# Mutating a minibinder against a CdiA tRNA nuclease domain protein

The target was a tRNA nuclease CdiA C-terminal domain-containing protein from a Candidatus Saccharibacteria bacterium.

Target sequence: MKNVSSLQVIIPSNINPLPERHEVSAAQIMASFFRSDVEFVVRDTYKSPDLKIGDDFWEIKSPTGMGKRNIERQLQLAMKQSSNIILDARRSKIHISKVRSQLSYQAALTKGLRRLVLITKTGKVEVIK

Starting binder: QSLLEKFLKKLKKENPVLAAALAAAFASSSSSSEEDEENVIINVMTEYFNDKEYRMALKILKQ

Predicted complex (target, then binder):
Amino acid sequence: MKNVSSLQVIIPSNINPLPERHEVSAAQIMASFFRSDVEFVVRDTYKSPDLKIGDDFWEIKSPTGMGKRNIERQLQLAMKQSSNIILDARRSKIHISKVRSQLSYQAALTKGLRRLVLITKTGKVEVIK
Amino acid sequence: QSLLEKFLKKLKKENPVLAAALAAAFASSSSSSEEDEENVIINVMTEYFNDKEYRMALKILKQ
């Protein structure tokens, strides 16, 4: 078992496209939160999830839009790739209290959603589901 | 030759100022394994590089 100071974000050498800076940053936050290595998944289909954490696969969404249904659309897109979803609000133009309330509402309505976490504007992790 | 030394050599060819800054950041920290070195490099890149610098550096790291 690795200690917390050796937790790693693993980016496979054959990954394409290479992950964006905000995606690696989100993965680092998740590694700290779960106290587990986090590995980016090499895409073999367009529906491949972004990350593997332990035995589970997760999808990251990092919305930048402001529309009323932006969060809903982001969750629907993420559900095509995984039932475990990370919503990274650090680039969102929507106030965090509104993001949180929209996520809570949509999590209650989204069949098949297993787990949902929110990364806040300050980089803290909040468990929605 | 360590992962950090290989990476800095390649990075210096592309952006010697950035390579010097990363080397200075690494001098203030300690790492005992190649896996630890890669993780520290990635941490420095994600925290301190802008998106353009990050993309270039990551491509070099994964060559």
């Amino acid at each position: 078992m690795k200690n917390v100071s050796s937790l790693q974000v693993i980016i496979p050498s054959n990954i394409n496209p290479l992950p964006e800076r905000h995606e690696v940053s989100a993965a680092q936050i998740m590694a700290s939160f779960f106290r587990s290595d986090v590995e980016f998944v090499v895409r073999d289909t367009y529906k491949s999830p972004d990350l593997k954490i332990g035995d589970d696969f997760w999808e990251i969404k990092s919305p930048t839009g402001m529309g009323k249904r932006n969060i809903e659309r982001q969750l629907q897109l993420a559900m095509k790739q995984s039932s475990n979803i990370i919503l990274d609000a650090r680039r969102s133009k929507i106030h965090i209290s509104k993001v949180r309330s929209q996520l809570s509402y949509q999590a209650a309505l989204t069949k098949g959603l297993r787990r949902l976490v929110l990364i806040t504007k300050t980089g803290k992790v909040e468990v929605i589901k | 030759q360590s992962l950090l030394e290989k990476f800095l050599k390649k990075l210096k060819k592309e952006n010697p100022v950035l390579a010097a800054a990363l080397a200075a950041a690494f001098a203030s920290s300690s790492s005992s394994s190649e896996e630890d070195e890669e993780n520290v490099i990635i941490n420095v890149m994600t925290e301190y590089f802008n998106d353009k610098e990050y993309r270039m550096a990551l491509k070099i790291l994964k060559q």

Every structure and outcome here is a computer prediction, and none was checked by experiment.

## Step 1: E38Q

Glu38, in the binder's third helix, only grazed the target's Ile11. With glutamine there, the design was less likely to bind, by the model, and had no reliable placement on the target. So faint a contact does not explain the setback. The starting design remained the current lead.

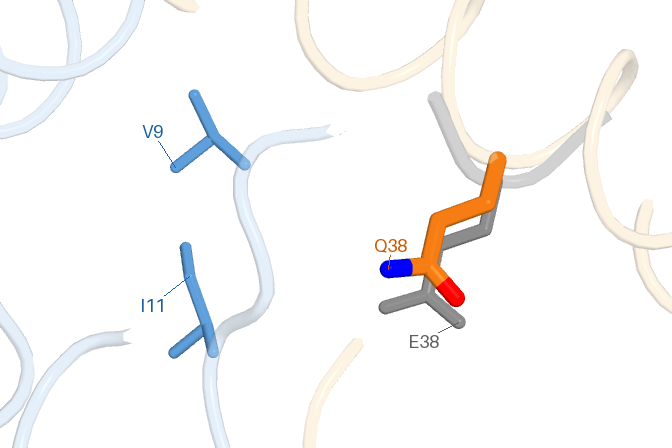
E38Q overlaid on the earlier pose near target Val9 and Ile11, with the old side chain gray, the new one orange and target residues blue. Throughout, dashed lines are the polar contacts of just the one model drawn; a bond that most other predictions lack is treated as absent in the text.

## Step 2: I42P

One turn along, Ile42 brushed the target's Val9, Ile11, Val24 and Gln28. Proline made binding far less likely in the model, which found no convincing pose. Lacking a backbone NH, proline probably disrupted a helix that carried several contacts.

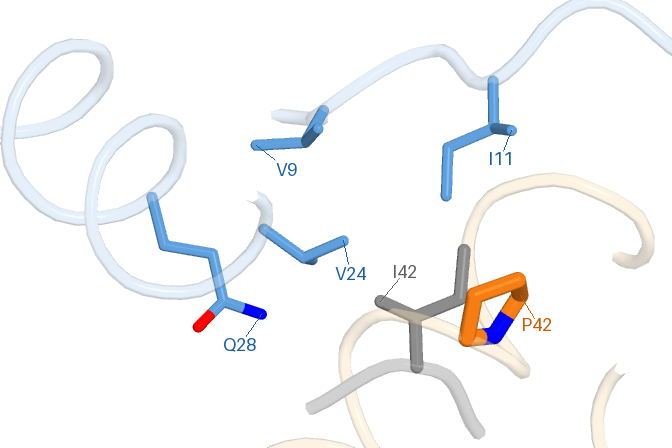
I42P with target Val9, Ile11, Val24 and Gln28.

## Step 3: N39H

Asn39, also in helix 3, hydrogen-bonded to the backbone of target Leu7 and rested against Gln8. The histidine variant was about as likely to bind, by the model, and was not adopted. It kept the Gln8 packing without the hydrogen bond, suggesting that this bond was dispensable.

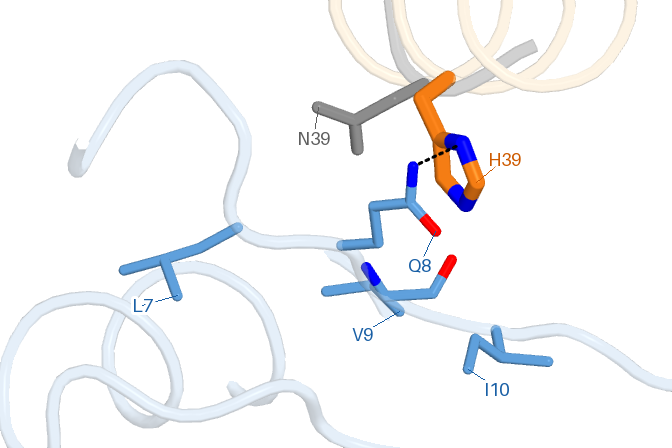
N39H beside target Leu7, Gln8, Val9 and Ile10.

## Step 4: K59P

Lys59, in helix 4, made only glancing contact with target Leu18. The model judged the proline variant far less likely to bind and could not place it with confidence. Damage to the helix is a more plausible cause than the loss of that small contact.

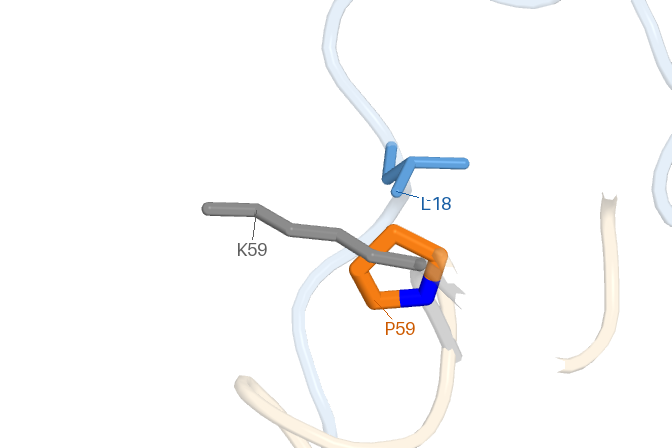
K59P overlaid on the earlier pose near target Leu18.

## Step 5: D36N

Asp36 sat in a binder loop, just within reach of target Gln8. Swapping it for asparagine left the predicted chance of binding essentially unchanged, so the current lead stayed. Asn36 both packed against Gln8 and hydrogen-bonded to it, but these extra contacts apparently added little.

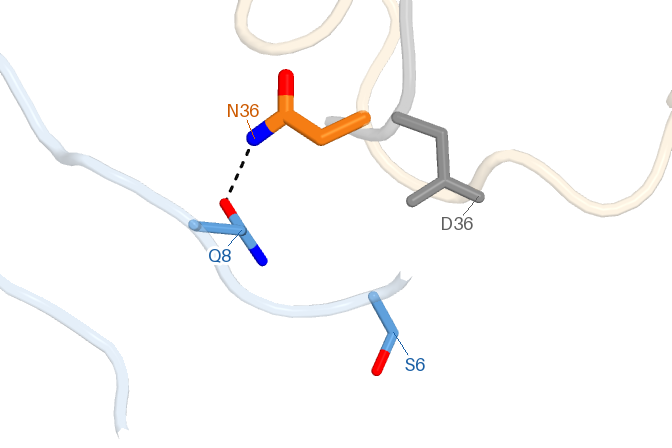
D36N with target Ser6 and Gln8.

## Step 6: N39E + E47W

Both mutations fell in helix 3, where Asn39 contacted target Leu7 and Gln8, and Glu47 skimmed target Arg21. Together they made the design much less likely to bind, according to the model, and no dependable pose emerged. A new charge at 39 or a bulky ring at 47 could have been responsible, but neither was tested alone.

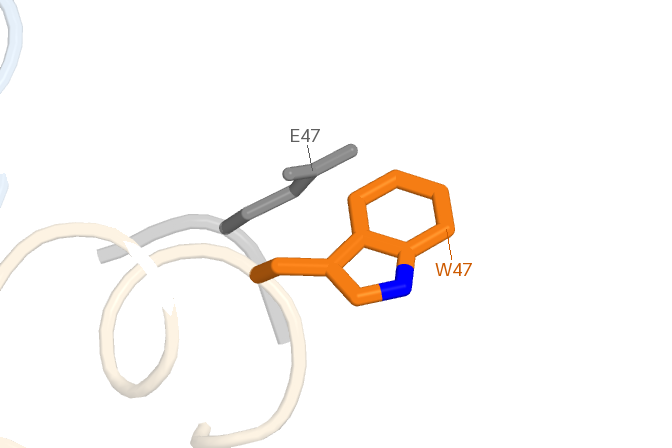
E47W overlaid on the earlier pose, with no target residue close enough to draw.

## Step 7: E47G + Y54I

Glu47 lay at the fringe of target Arg21, while Tyr54, in helix 4, hydrogen-bonded to the backbone of target Pro19 and packed against Glu20 and Arg21. By the model, this pair was far less likely to bind. Its placement was uncertain. Glycine tends to loosen helices, and isoleucine has neither tyrosine's ring nor its hydroxyl, so either could have hurt.

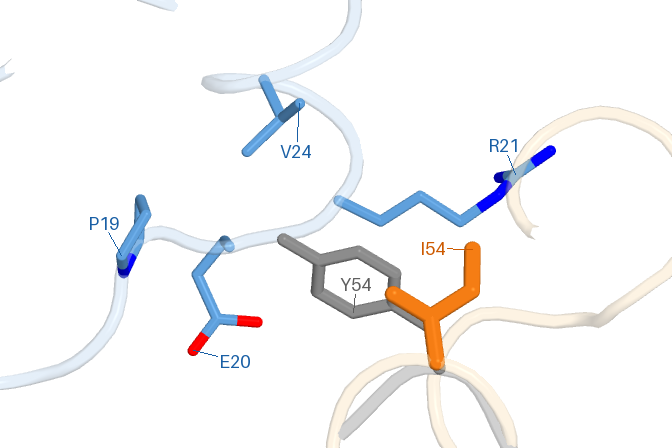
Y54I overlaid on the earlier pose by target Pro19, Glu20, Arg21 and Val24.

## Step 8: T46D

Thr46, in helix 3, lay against target Val24 and Gln28, hydrogen-bonded to Gln28, and made a backbone hydrogen bond with Arg21. Aspartate left the design far less likely to bind in the model, with no trustworthy pose. Pressing a negative charge against nonpolar Val24 probably meant shedding water at too high a cost.

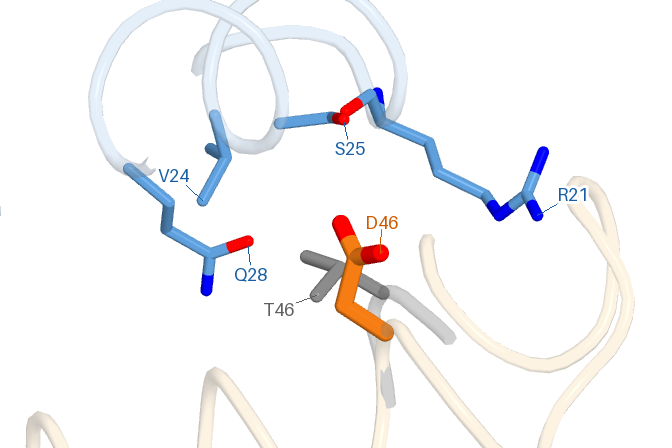
T46D overlaid on the earlier pose among target Arg21, Val24, Ser25 and Gln28.

## Step 9: Y54Q

This mutation changed Tyr54 alone, the residue spanning target Pro19, Glu20 and Arg21. The modelled likelihood of binding fell sharply, and the complex had no settled arrangement. Glutamine can donate a hydrogen bond, but it likely could not match the reach and broad, flat surface of tyrosine.

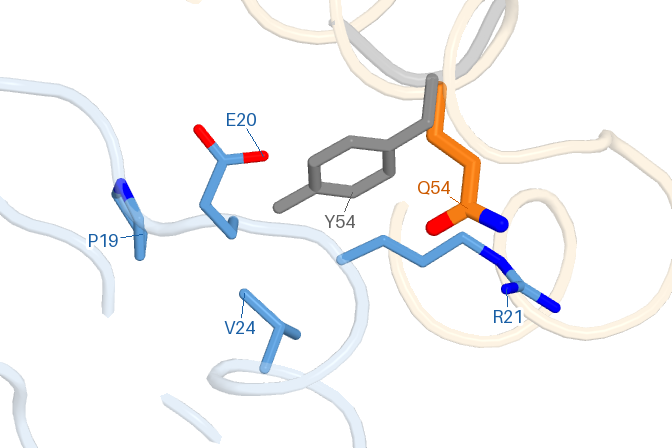
Y54Q overlaid on the earlier pose by target Pro19, Glu20, Arg21 and Val24.

## Step 10: K62I

Near the end of helix 4, Lys62 hydrogen-bonded to the backbone of target Ile11 and leaned on Ile11 and Leu18. With isoleucine, binding was predicted to be much less likely. No firm pose was found. Despite the hydrophobic neighbors, a shorter, branched side chain may have been a poor substitute for lysine's flexible stem and polar tip.

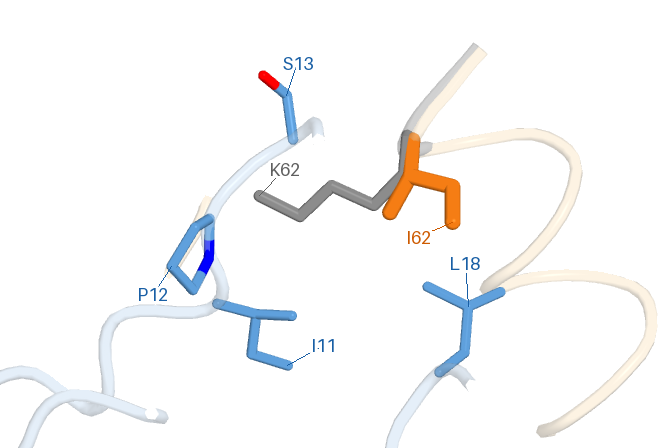
K62I overlaid on the earlier pose near target Ile11, Pro12, Ser13 and Leu18.

## Step 11: Y54R

Arginine replaced Tyr54 over the target's Pro19 to Arg21 stretch. The model rated the variant less likely to bind and gave it no reliable pose, though the drop was smaller than with glutamine. Arginine's length and flat tip may have partly imitated tyrosine, but both substitutes lacked the aromatic ring.

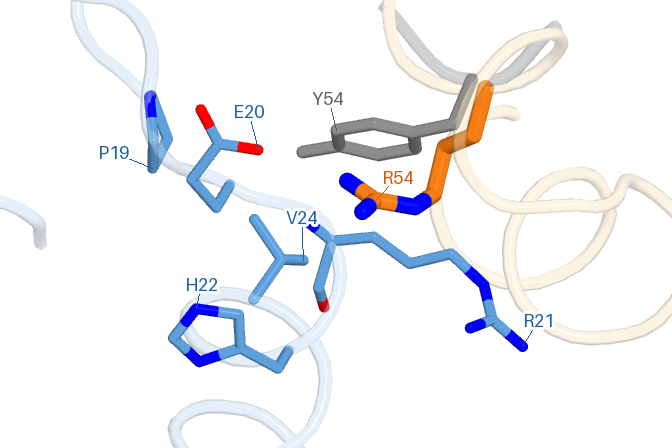
Y54R overlaid on the earlier pose by target Pro19, Glu20, Arg21, His22 and Val24.

## Step 12: R55S

Arg55, in helix 4, formed a salt bridge with target Glu20. Serine made the design less likely to bind, by the model.

Ser55 had no lasting target contact, and the binder shifted. Its Asn39 traded the backbone of target Leu7 for that of Ile11, Asn43 bonded to the backbone of Val9, and Ile42 packed on Ile11, while Lys62 let go of Ile11. The salt bridge may have helped hold the original pose, and the new contacts apparently did not compensate.

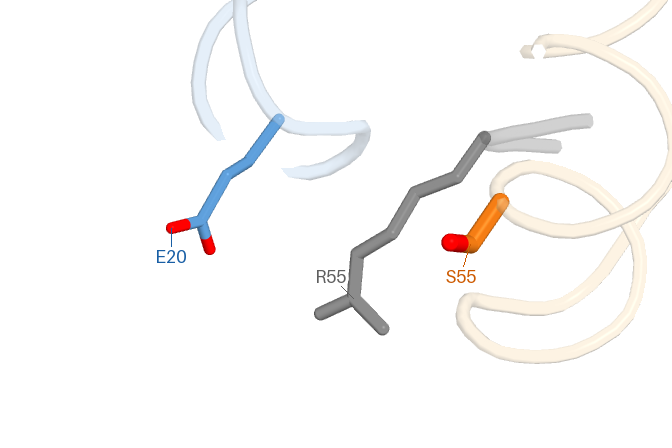
R55S with target Glu20.

## Step 13: T46D + R55H

These mutations replaced Thr46, which contacted target Arg21, Val24 and Gln28, and Arg55, the partner of target Glu20. The double mutant was far less likely to bind in the model and could not be placed reliably. T46D had done similar harm alone, so the effect of histidine remained unclear.

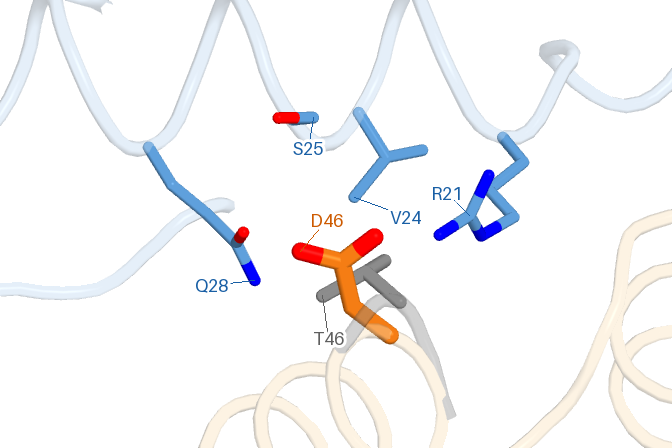
T46D overlaid on the earlier pose among target Arg21, Val24, Ser25 and Gln28.

## Step 14: S29K

Ser29 lay in a serine-rich binder loop and had no consistent contact with the target. Lysine made the design more likely to bind, by the model, and this variant became the current lead. Lys29 made no stable contact either, so the interface does not explain the gain. An effect on the loop or on overall charge is possible.

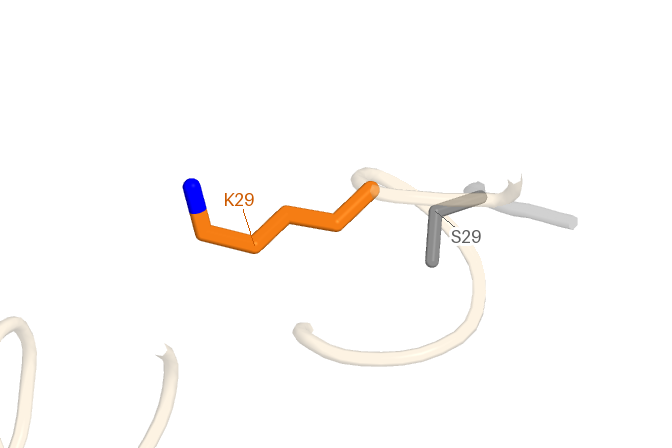
S29K, with no target residue close enough to draw.

## Step 15: E38Q

Glu38, still only grazing target Ile11, was changed to glutamine in the design carrying Lys29. The model found this variant more likely to bind, and it took over as the current lead.

The pose shifted, bringing Gln38 into light contact with target Ser13 and Leu18, and the binder's Ile42 against Leu18 and Val24. Removing a charge may have let helix 3 settle onto these hydrophobic residues. The same mutation had hurt in step 1, so its predicted value depended on the rest of the sequence.

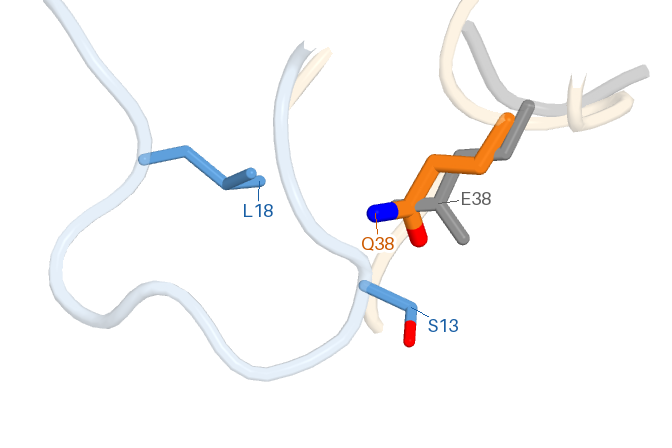
E38Q near target Ser13 and Leu18, with the old binder laid onto the new pose.

## Step 16: N43V + T46A

In the current lead, Asn43 of helix 3 hydrogen-bonded to the backbone of target Val9 and to Gln28. Thr46 packed against target Val24, Ser25 and Gln28 and made a backbone hydrogen bond with Arg21. Binding became more likely, by the model, and both mutations were carried forward.

Val43 packed on Val9, and Ala46 kept the Arg21 bond and the Val24 contact. The Gln28 contacts disappeared, as did the packing of binder Ile42 on Val24. Compact nonpolar side chains plausibly suited the two target valines, and alanine favors helices, but neither mutation can be credited separately.

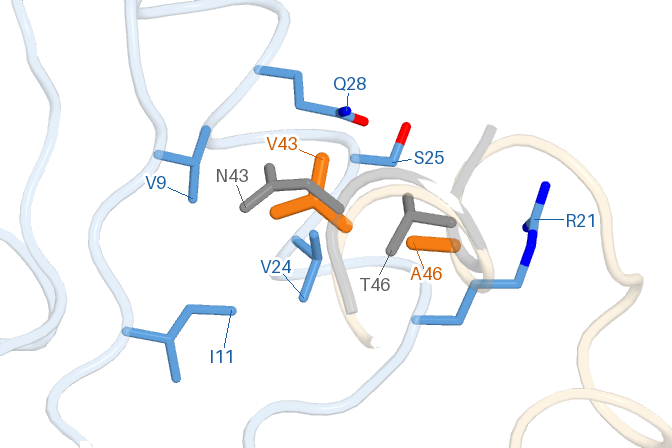
N43V + T46A with target Val9, Ile11, Arg21, Val24, Ser25 and Gln28.

## Step 17: K10R + N39T

Lys10, in helix 1, had no regular target contact. Asn39 by now hydrogen-bonded to the backbones of target Val9 and Ile11 and packed against Ile10 and Ile11. The pair was less likely to bind, in the model's estimate, and was dropped.

The pose moved, and Arg10 stayed clear of the target. Thr39 kept the packing and the Ile11 bond but lost the Val9 bond. Asparagine's amide can both donate and accept at a strand edge, which may have mattered, although an effect of K10R cannot be excluded.

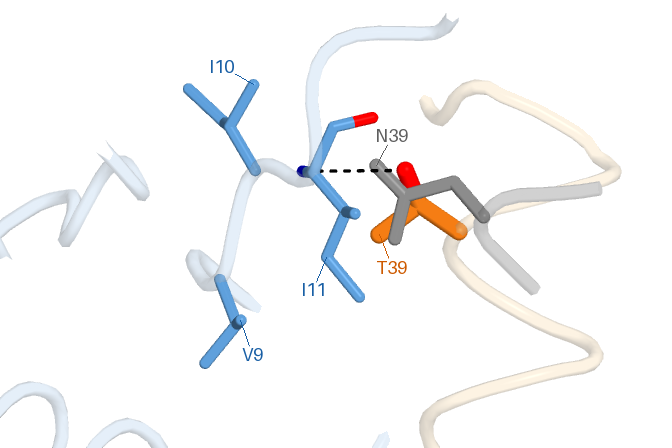
N39T beside target Val9, Ile10 and Ile11.

## The final design

The best design came from step 16 and carried S29K + E38Q + N43V + T46A. By the model, it was far more likely to bind than the starting design, and its interface was predicted with confidence.

Final binder: QSLLEKFLKKLKKENPVLAAALAAAFASKSSSSEEDEQNVIIVVMAEYFNDKEYRMALKILKQ

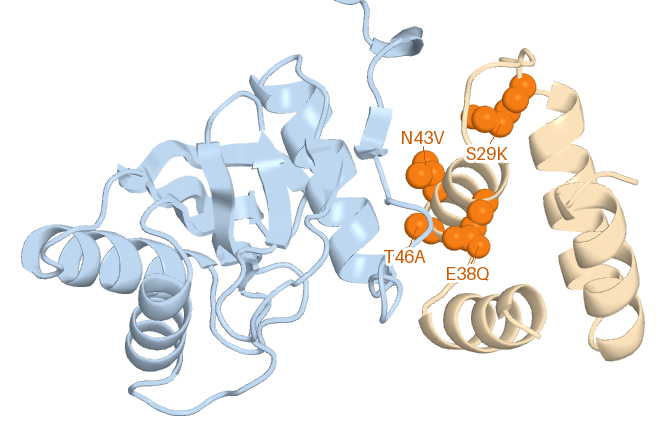
The final complex, with the target pale blue, the binder pale orange and the side chains that differ from the start as orange spheres.

## What this target wants from a binder

The predictions favor a binder that engages target Val9 to Ile11 and Leu18 to Val24 using helices 3 and 4. Along the first stretch, they favor asparagine at binder position 39 for backbone hydrogen bonds, with hydrophobic Val43 on target Val9 and Ile42 between Ile11 and Leu18. The binder's Leu58 and Lys62 also covered Leu18.

Around target Arg21, they favor tyrosine at binder position 54, which packed there and bonded to the Pro19 backbone. Binder Asp51 supplied a salt bridge to Arg21, and Ala46 and Phe49 added backbone hydrogen bonds. Position 46, against target Val24, appears to need something small and uncharged. Lys29 and, in its presence, Gln38 were also favored, despite little or no direct contact.

The predictions argue against proline in either contact helix, aspartate at 46, isoleucine at 62 and replacing Tyr54. Serine at 55 was also disfavored in the starting design, though Arg55's salt bridge was not among the final contacts.